# A nanobody against a Chloroflexota thioredoxin domain-containing protein

The nanobody covers a largely acidic surface of this thioredoxin domain-containing protein from Chloroflexota. At one end, a glutamate-rich helix leads into a loop bearing a phenylalanine. At the other, a strand edge runs beside a hydrophobic patch.

Target sequence: MSRKEMKWQGIIIGFAIITLAWIAYTTSYFAKPQPKTGIAPQKGFFAPDFTLTTLTGETISLSDYYGKAVVLNIWASWCKPCQSEMPAIQEMFERYEFEDVVILAVNATSKDSLGNVQEFIEDYQLTFPVPLDIQGNVSSIYQVNALPTTFFIDSQGLIQEIVIGGPMAEALLDTRIQNLLD

Starting nanobody: QVQLVETGGGLVQTGGSLRLSCKASGRTSNILAMGWFRQAPGKERDFVAKIRLSNDKTTYADSVKGRFTISRDNASNMVYLLMNNLKPEDTAVYYCAADALVITGTRLNLYTVYWGQGTQVTVSS

Predicted complex (target, then binder):
Amino acid sequence: MSRKEMKWQGIIIGFAIITLAWIAYTTSYFAKPQPKTGIAPQKGFFAPDFTLTTLTGETISLSDYYGKAVVLNIWASWCKPCQSEMPAIQEMFERYEFEDVVILAVNATSKDSLGNVQEFIEDYQLTFPVPLDIQGNVSSIYQVNALPTTFFIDSQGLIQEIVIGGPMAEALLDTRIQNLLD
Amino acid sequence: QVQLVETGGGLVQTGGSLRLSCKASGRTSNILAMGWFRQAPGKERDFVAKIRLSNDKTTYADSVKGRFTISRDNASNMVYLLMNNLKPEDTAVYYCAADALVITGTRLNLYTVYWGQGTQVTVSS
């Protein structure tokens, strides 16, 4: 091979290496694991994202809590099984202080009223944030047909368990939350 | 945000007593609970005690019940850990912690834990 041919081949090889390194870098850097099960309100699927405003006026999205276990409870103030389990949910909120656990007690506000919700929170001395599903969008996305319904979502955003109806006993709640932290 | 500063660590003999202090500063109105954790060399950080700021409800790890007391002073944003009847196994770095709601503008971003830098407690035999 001539010196000109070797120099040109070296330039082509060097450019090819740089191009391949750039492709590998950008592919690895921007590639994120794709969920194998997709997004659906079902056990084994990624939980659908949503954005709500809380009773006290703050905005939250489910995706804000990625990396933490989430207990998503859908409830209404007039719902007797919901009322019966609220002390247990409050106990879990307090017990899991300082842990990577989030309680999202979403009120089905499209089937409730702000006045009743506020009175209920005061009467039961509940201190967790209360996102308000005023338009019924979260209930629709999560296909909630019974109250209460509780979704147990792991730190990867996968729904690990769903409890339809209530009241949930404190021991059941604690066991479900412990399983999320594993 | 919230800053936590521990004081009161040191060397103490078995059976002795020590009081740790933690001063909270910054956005302290968002704090729901304060507590103490400890980490011995080569071990994970363990819960010791916590106090809920709304009603002063206290919770203790089993290993310290009856020996340690958590308390607070509302006026000064201080939380205390009184440690009595200290044992060599209580030797650790003690961390003050605050469990808080983080609000940025109108957005509730995270439930987050703020940590102090820690203070060494050494219990000699």
């Amino acid at each position: 091979m001539s010196r000109k041919e070797m120099k040109w081949q070296g330039i082509i090889i060097g450019f090819a290496i740089i191009t391949l390194a750039w492709i590998a870098y950008t592919t690895s850097y921007f590639a994120k694991p794709q969920p194998k099960t997709g997004i659906a309100p079902q056990k084994g699927f990624f939980a659908p994202d949503f954005t709500l405003t809380t009773l006290t006026g703050e905005t939250i999205s489910l995706s804000d809590y990625y990396g933490k276990a989430v207990v998503l409870n859908i409830w209404a103030s007039w719902c007797k099984p919901c009322q019966s389990e609220m002390p247990a949910i409050q106990e879990m909120f307090e017990r899991y202080e300082f842990e990577d656990v989030v309680i999202l007690a979403v009120n089905a506000t499209s089937k409730d009223s702000l006045g009743n919700v506020q009175e209920f929170i005061e009467d039961y001395q509940l201190t967790f944030p209360v996102p308000l599903d005023i338009q019924g969008n979260v209930s629709s996305i999560y296909q909630v047909n019974a109250l209460p319904t509780t979704f147990f979502i792991d730190s990867q955003g996968l729904i690990q368990e769903i409890v339809i109806g209530g009241p949930m006993a404190e021991a059941l709640l604690d066991t479900r939350i412990q399983n999320l932290l594993d | 945000q919230v800053q936590l500063v521990e004081t009161g660590g040191g060397l103490v003999q078995t059976g002795g007593s020590l009081r740790l202090s933690c001063k909270a500063s910054g956005r302290t109105s968002n704090i729901l609970a304060m507590g103490w954790f400890r980490q011995a060399p080569g071990k994970e950080r363990d819960f010791v005690a916590k106090i809920r700021l709304s009603n002063d409800k206290t919770t203790y790890a089993d290993s310290v019940k009856g020996r340690f007391t958590i308390s607070r002073d509302n006026a000064s944003n201080m939380v205390y850990l009184l440690m009595n009847n200290l044992k060599p196994e209580d030797t650790a770095v003690y961390y003050c912690a605050a469990d808080a709601l983080v609000i940025t503008g109108t957005r509730l971003n995270l439930y987050t834990v703020y940590w102090g830098q820690g203070t060494q407690v050494t219990v000699s035999s």

All structures and outcomes here are computed, with each effect resting on how a structure prediction rates the interface. Residues are numbered sequentially along each chain, not by an antibody scheme. Edits are always to the binder, and each step is compared with the incumbent, the best design so far.

## CDR3 and the acidic surface

Step 1 edits Asp99 to Asn and Arg107 to Lys in CDR3. Asp99 packs against target Glu97 and Phe98, while Arg107 bonds to target Ser61 and Asp64. The pair is favored by the calculation and becomes the incumbent. Lys107 keeps those partners, and Asn99 shifts its hydrogen bond from the backbone of Phe98 to that of Glu97. Shedding a negative charge beside a glutamate may help, though neither edit is isolated.

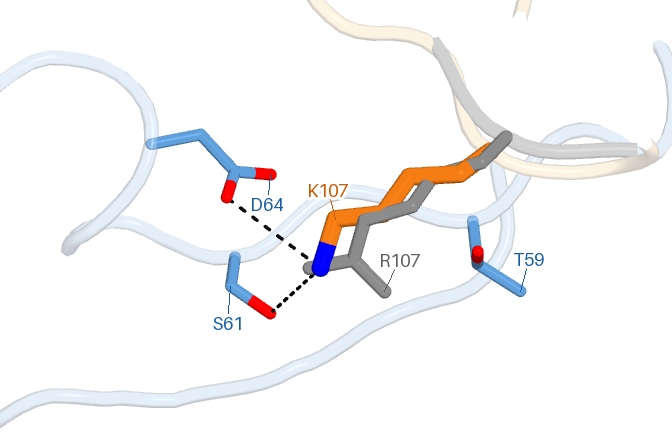
Arg107 to Lys near target Thr59, Ser61 and Asp64, with the old side chain gray, the new one orange and the target blue. Throughout, dashed lines are the polar contacts of just the one model drawn; the text follows the consensus of the predictions, so the two can differ.

Step 2 revisits these sites with Asn99 to Glu, beside target Glu97, and Lys107 to Ser, opposite target Asp64. The result is a far poorer predicted binder, and the model cannot place it reliably. Restoring an acid while removing a positive charge probably suits this surface badly.

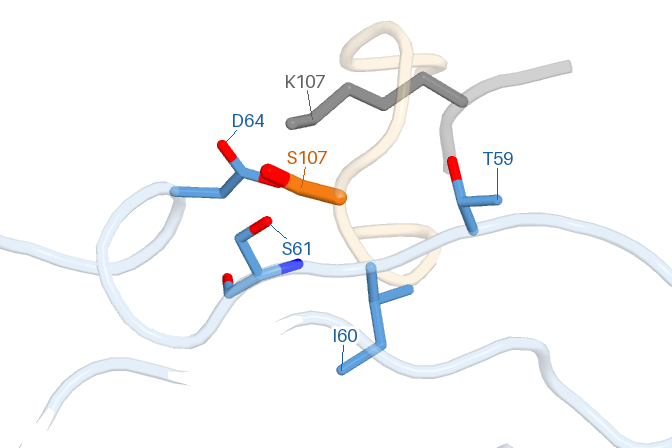
Lys107 to Ser, overlaid on the incumbent's pose, with target Ser61 and Asp64.

## Around target Phe98 and the helix

Step 3 edits Gly35 to Glu in CDR1 and Ala97 to Asp in CDR3. Gly35 grazes target Phe98, and Ala97 packs against it. The variant is much less likely to bind, by the model, and finds no dependable pose. Both edits probably crowd the ring with charge.

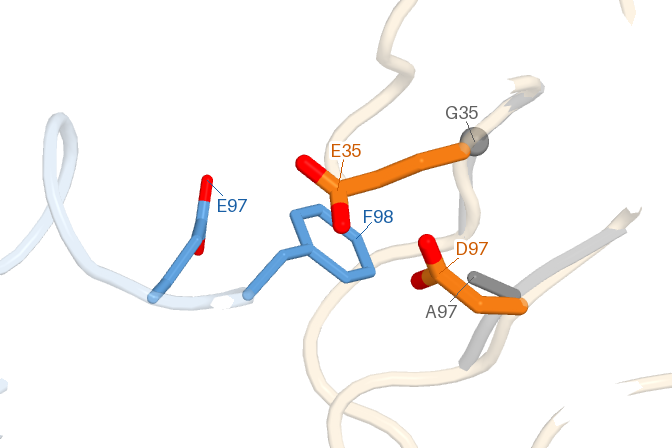
Ala97 to Asp and Gly35 to Glu, overlaid on the incumbent's pose, with target Glu97 and Phe98.

Step 4 combines Arg52 to Ile in CDR2 with Val113 to Ile in CDR3. Arg52 forms salt bridges with target Glu94 and Glu97, and Val113 rests on target Phe98. This design is predicted to bind worse. Both isoleucines pack against the target, but the Arg52 bridges vanish, as does binder Lys50's bridge to Glu97. Lost charge pairing is the likely cost.

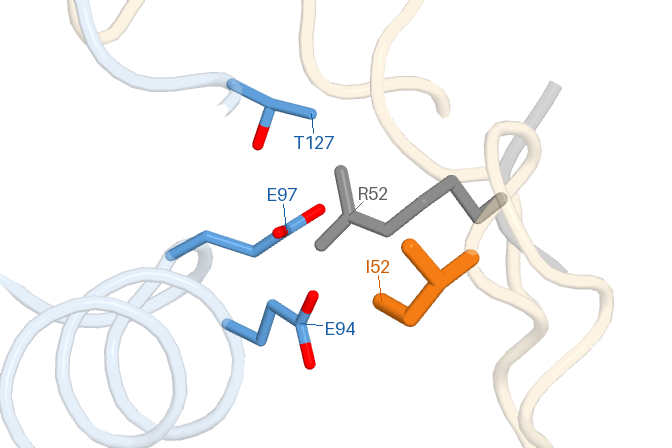
Arg52 to Ile with target Glu94, Glu97 and Thr127.

Step 5 edits Lys50 to Arg in CDR2 and Lys107 to Asn. Lys50 bonds to the target's Glu94 backbone, pairs with Glu97 and lies against Phe98, while Lys107 pairs with target Asp64. The calculation strongly disfavors the variant, leaving its placement uncertain. Arginine's broader tip may not fit, and asparagine cannot form a salt bridge.

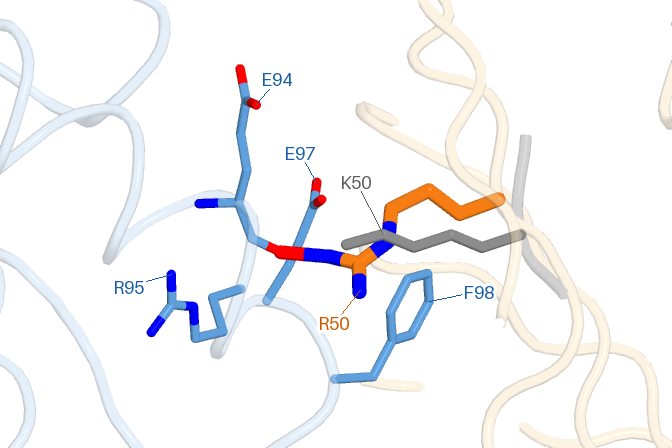
Lys50 to Arg with target Glu94, Glu97 and Phe98.

Step 6 edits the same Lys50 to Asn, along with Ala98 to Phe at a CDR3 position that only brushes target Phe98. The pair is predicted to be highly deleterious, and no convincing complex emerges. Asparagine lacks lysine's reach and charge, and the added ring may disturb the base of CDR3.

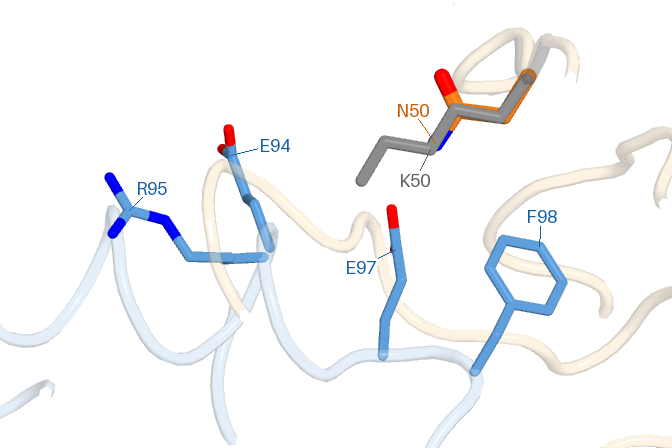
Lys50 to Asn, overlaid on the incumbent's pose, with target Glu94, Glu97 and Phe98.

Step 7 pairs Arg52 to Ile with Lys107 to Arg, at residues that bridge to the target's helix glutamates and Asp64, respectively. It is predicted to bind far worse, without a reliable pose. The missing Arg52 bridges are again suspect, but the severity is unexplained, since Arg107 makes good contacts in the starting design.

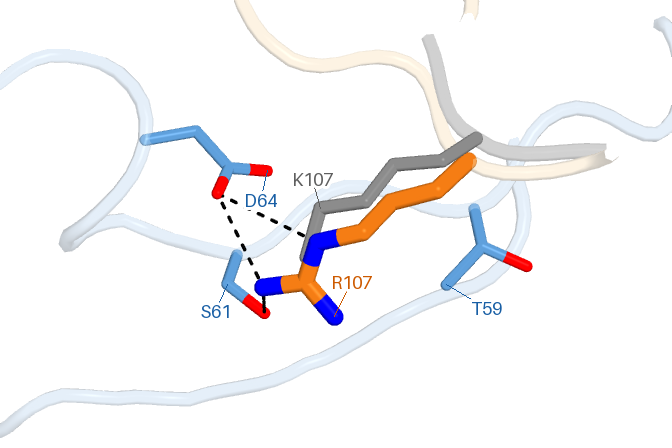
Lys107 to Arg with target Thr59, Ser61 and Asp64.

Step 8 edits Ala33 to Thr, where CDR1 meets target Phe98, and Lys107 to Asn, opposite target Asp64. The result is a poorer predicted binder. Thr33 adds a hydrogen bond to target Glu97, but Asn107 makes no lasting contact, and binder Thr106 and Leu108 lose their backbone pairing with target Thr59. A positive charge at 107 may steady that stretch. Because Asn107 permits a pose here, Arg50 probably contributed to the larger drop in step 5.

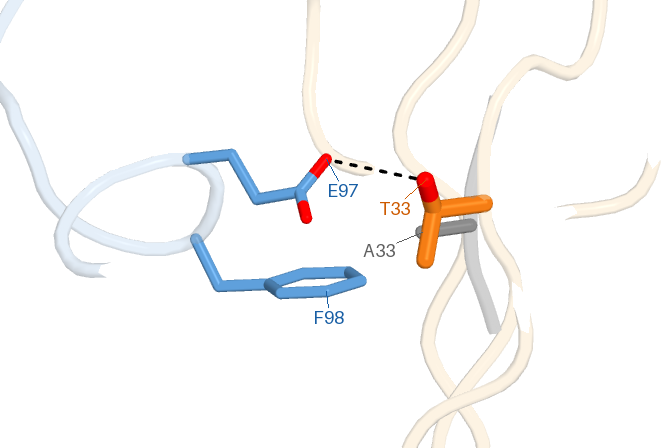
Ala33 to Thr with target Glu97 and Phe98.

## The middle of the interface

Step 9 edits Asn99 to Gln and Tyr111 to Phe in CDR3. Asn99 bonds to the target's Glu97 backbone. Tyr111 packs on target Phe93 and Pro129, and its backbone bonds to target Lys68. By the model, this variant is far less likely to bind, and its pose is unresolved. The longer glutamine may miss the backbone bond, though the lost hydroxyl could also matter.

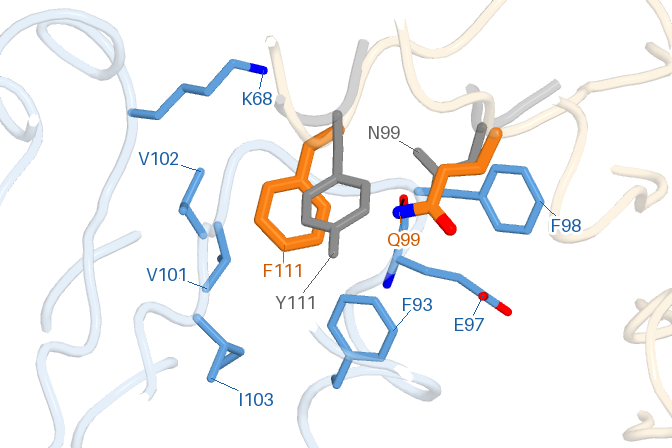
Tyr111 to Phe and Asn99 to Gln with target Lys68, Phe93, Glu97 and Phe98.

Step 10 edits Asp56 to Gly, at a CDR2 position with no regular target contact, and Tyr111 to Asn, replacing the ring against target Phe93 and Pro129. The design is a far better predicted binder and takes over as incumbent. Asn111 keeps the Lys68 bond and adds hydrogen bonds to the backbone of target Glu99 and Val101, while binder Leu32 now reaches Phe93. A short amide seems well matched to this exposed backbone, but removing Asp56's charge may contribute too.

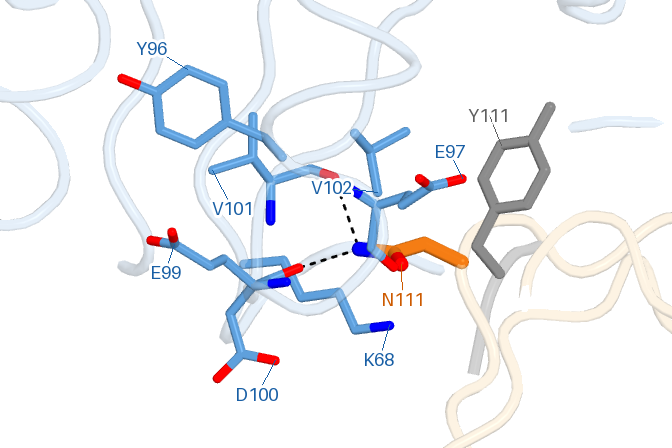
Tyr111 to Asn with target Lys68, Glu99 and Val101.

## The hydrophobic patch

Step 11 edits Arg52 to Gly and Leu110 to Arg. Arg52 pairs with target Glu94, and CDR3's Leu110 now nestles among target Ile60, Tyr65, Val102 and Pro129. The calculation heavily disfavors the combination. Gly52 loses touch with the target, and Arg110 retains only Tyr65, so the drop probably reflects both a lost salt bridge and a vacated patch.

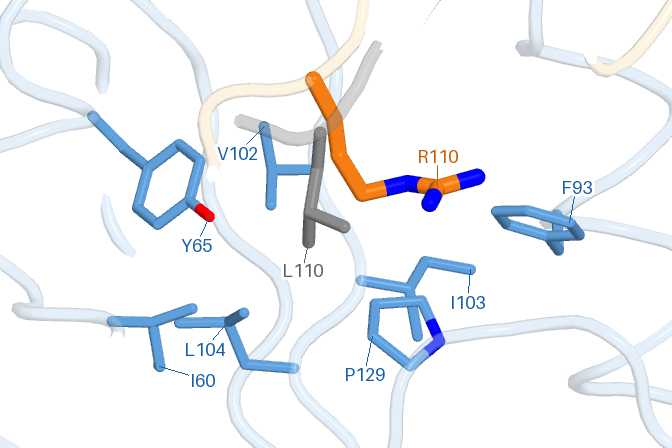
Leu110 to Arg with target Ile60, Tyr65, Val102 and Pro129.

Step 12 repeats Leu110 to Arg in that patch, with Asn99 to Pro beside target Glu97. It is predicted to bind worse. Pro99 still packs but gives up the backbone hydrogen bond, and Arg110 lies against target Tyr65 and Lys68. The patch appears to prefer leucine, and the milder drop suggests that losing Arg52 mattered in step 11.

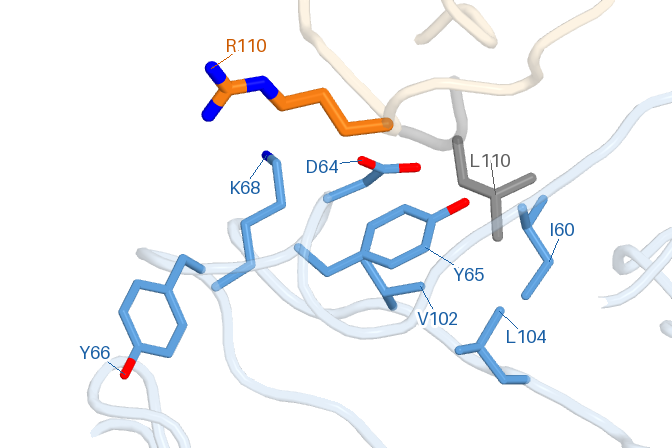
Leu110 to Arg with target Ile60, Tyr65, Lys68 and Val102.

Step 13 edits Met34 to Asp in CDR1 and Leu108 to Gly in CDR3. Met34 hardly reaches target Phe98, while Leu108 packs on target Glu58, Ile60 and Pro129. A far poorer predicted binder results. Gly108 keeps its backbone bonds but loses the packing. Position 34 usually faces a nanobody's core, so aspartate may also unsettle the fold.

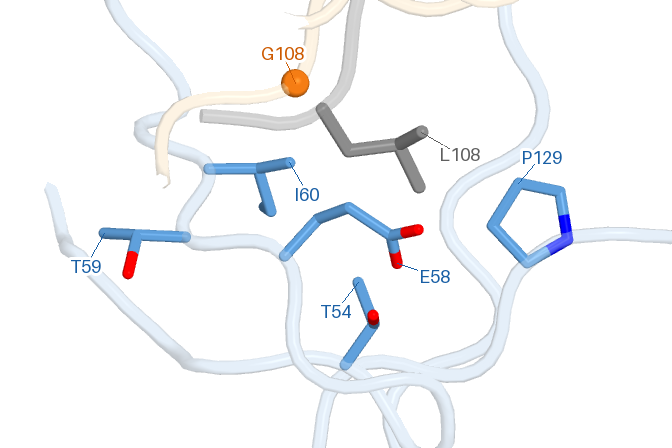
Leu108 to Gly with target Glu58, Ile60 and Pro129.

## The Phe98 loop and the strand edge

Step 14 edits Asn30 to Gly, at a CDR1 position without steady target contact, and Val113 to Ile, against target Phe98. The pair is predicted to be beneficial and is carried forward. Ile113 still packs on Phe98 and Gly30 stays clear, so the contacts do not explain the gain. Isoleucine may cover the ring more fully, or glycine may relax CDR1. The result also points to Ile52 as the liability in step 4.

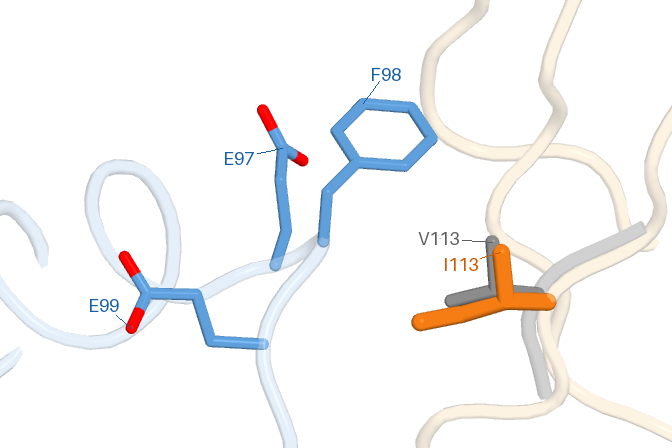
Val113 to Ile with target Glu97, Phe98 and Glu99.

Step 15 edits Thr106 to Trp and Leu108 to His. Both original residues pair backbone to backbone with target Thr59, and Leu108 also fills the neighboring patch. The variant is predicted to bind much worse. Trp106 packs on target Thr51 and Thr59 but loses its backbone bond, while His108 keeps Thr59 and leaves Ile60 and Pro129. The new contacts apparently cannot replace strand pairing and aliphatic packing.

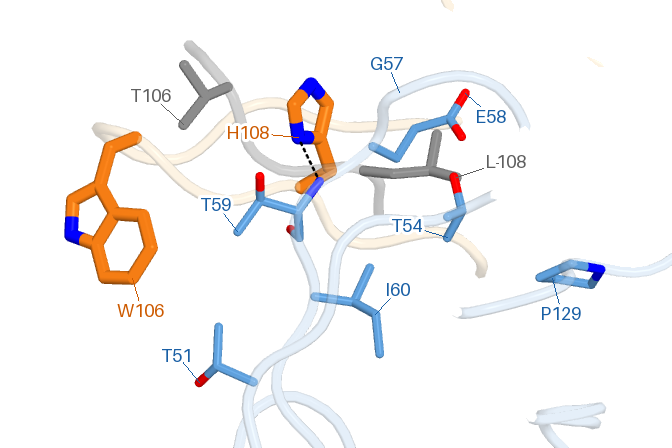
Leu108 to His and Thr106 to Trp with target Thr51, Thr59, Ile60 and Pro129.

Step 16 edits Ala97 to Gly and Ile113 to Pro, both against target Phe98. The model rates this design far less likely to bind. Pro113 still meets the ring, but Gly97 scarcely does, and binder Ala33 and Lys50 lose their packing on it. The pocket probably loosens, despite new hydrogen bonds elsewhere.

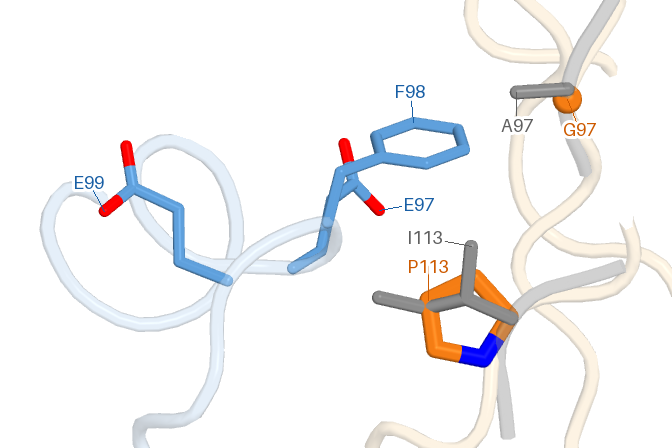
Ile113 to Pro and Ala97 to Gly with target Glu97, Phe98 and Glu99.

## What the target wants

The best design comes from step 14. It carries Asn30 to Gly, Asp56 to Gly, Asp99 to Asn, Arg107 to Lys, Tyr111 to Asn and Val113 to Ile. It is a far better predicted binder than the start, with a confidently modelled interface.

Final nanobody: QVQLVETGGGLVQTGGSLRLSCKASGRTSGILAMGWFRQAPGKERDFVAKIRLSNGKTTYADSVKGRFTISRDNASNMVYLLMNNLKPEDTAVYYCAANALVITGTKLNLNTIYWGQGTQVTVSS

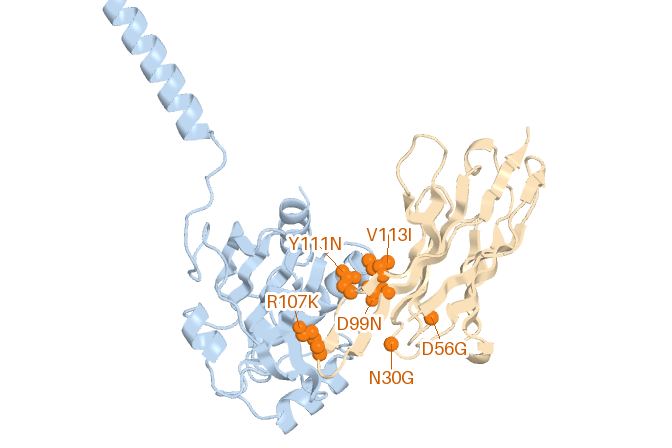
The final complex, with the target pale blue, the binder pale orange and side chains that differ from the start as orange spheres.

Because every edit comes paired, single-position preferences are inferences. The predictions favor a snug nonpolar pocket for target Phe98, formed by binder Ala33, Phe37, Ala97, Ile113 and the stem of Lys50. They favor positive charges facing the acids: binder Lys50, Arg52 and Lys57 toward target Glu91, Glu94 and Glu97, and Lys107 toward target Asp64.

Along CDR3, they favor short amides at 99 and 111 that bond to the target's backbone, and leucines at 108 and 110 on the patch around target Ile60 and Pro129. Binder positions 106 and 108 should stay paired with target Thr59.

The calculation disfavors designs that put acids near Phe98, shrink its pocket's side chains, replace Lys50 or Arg52, remove the charge at 107, or trade either leucine for a polar or tiny residue.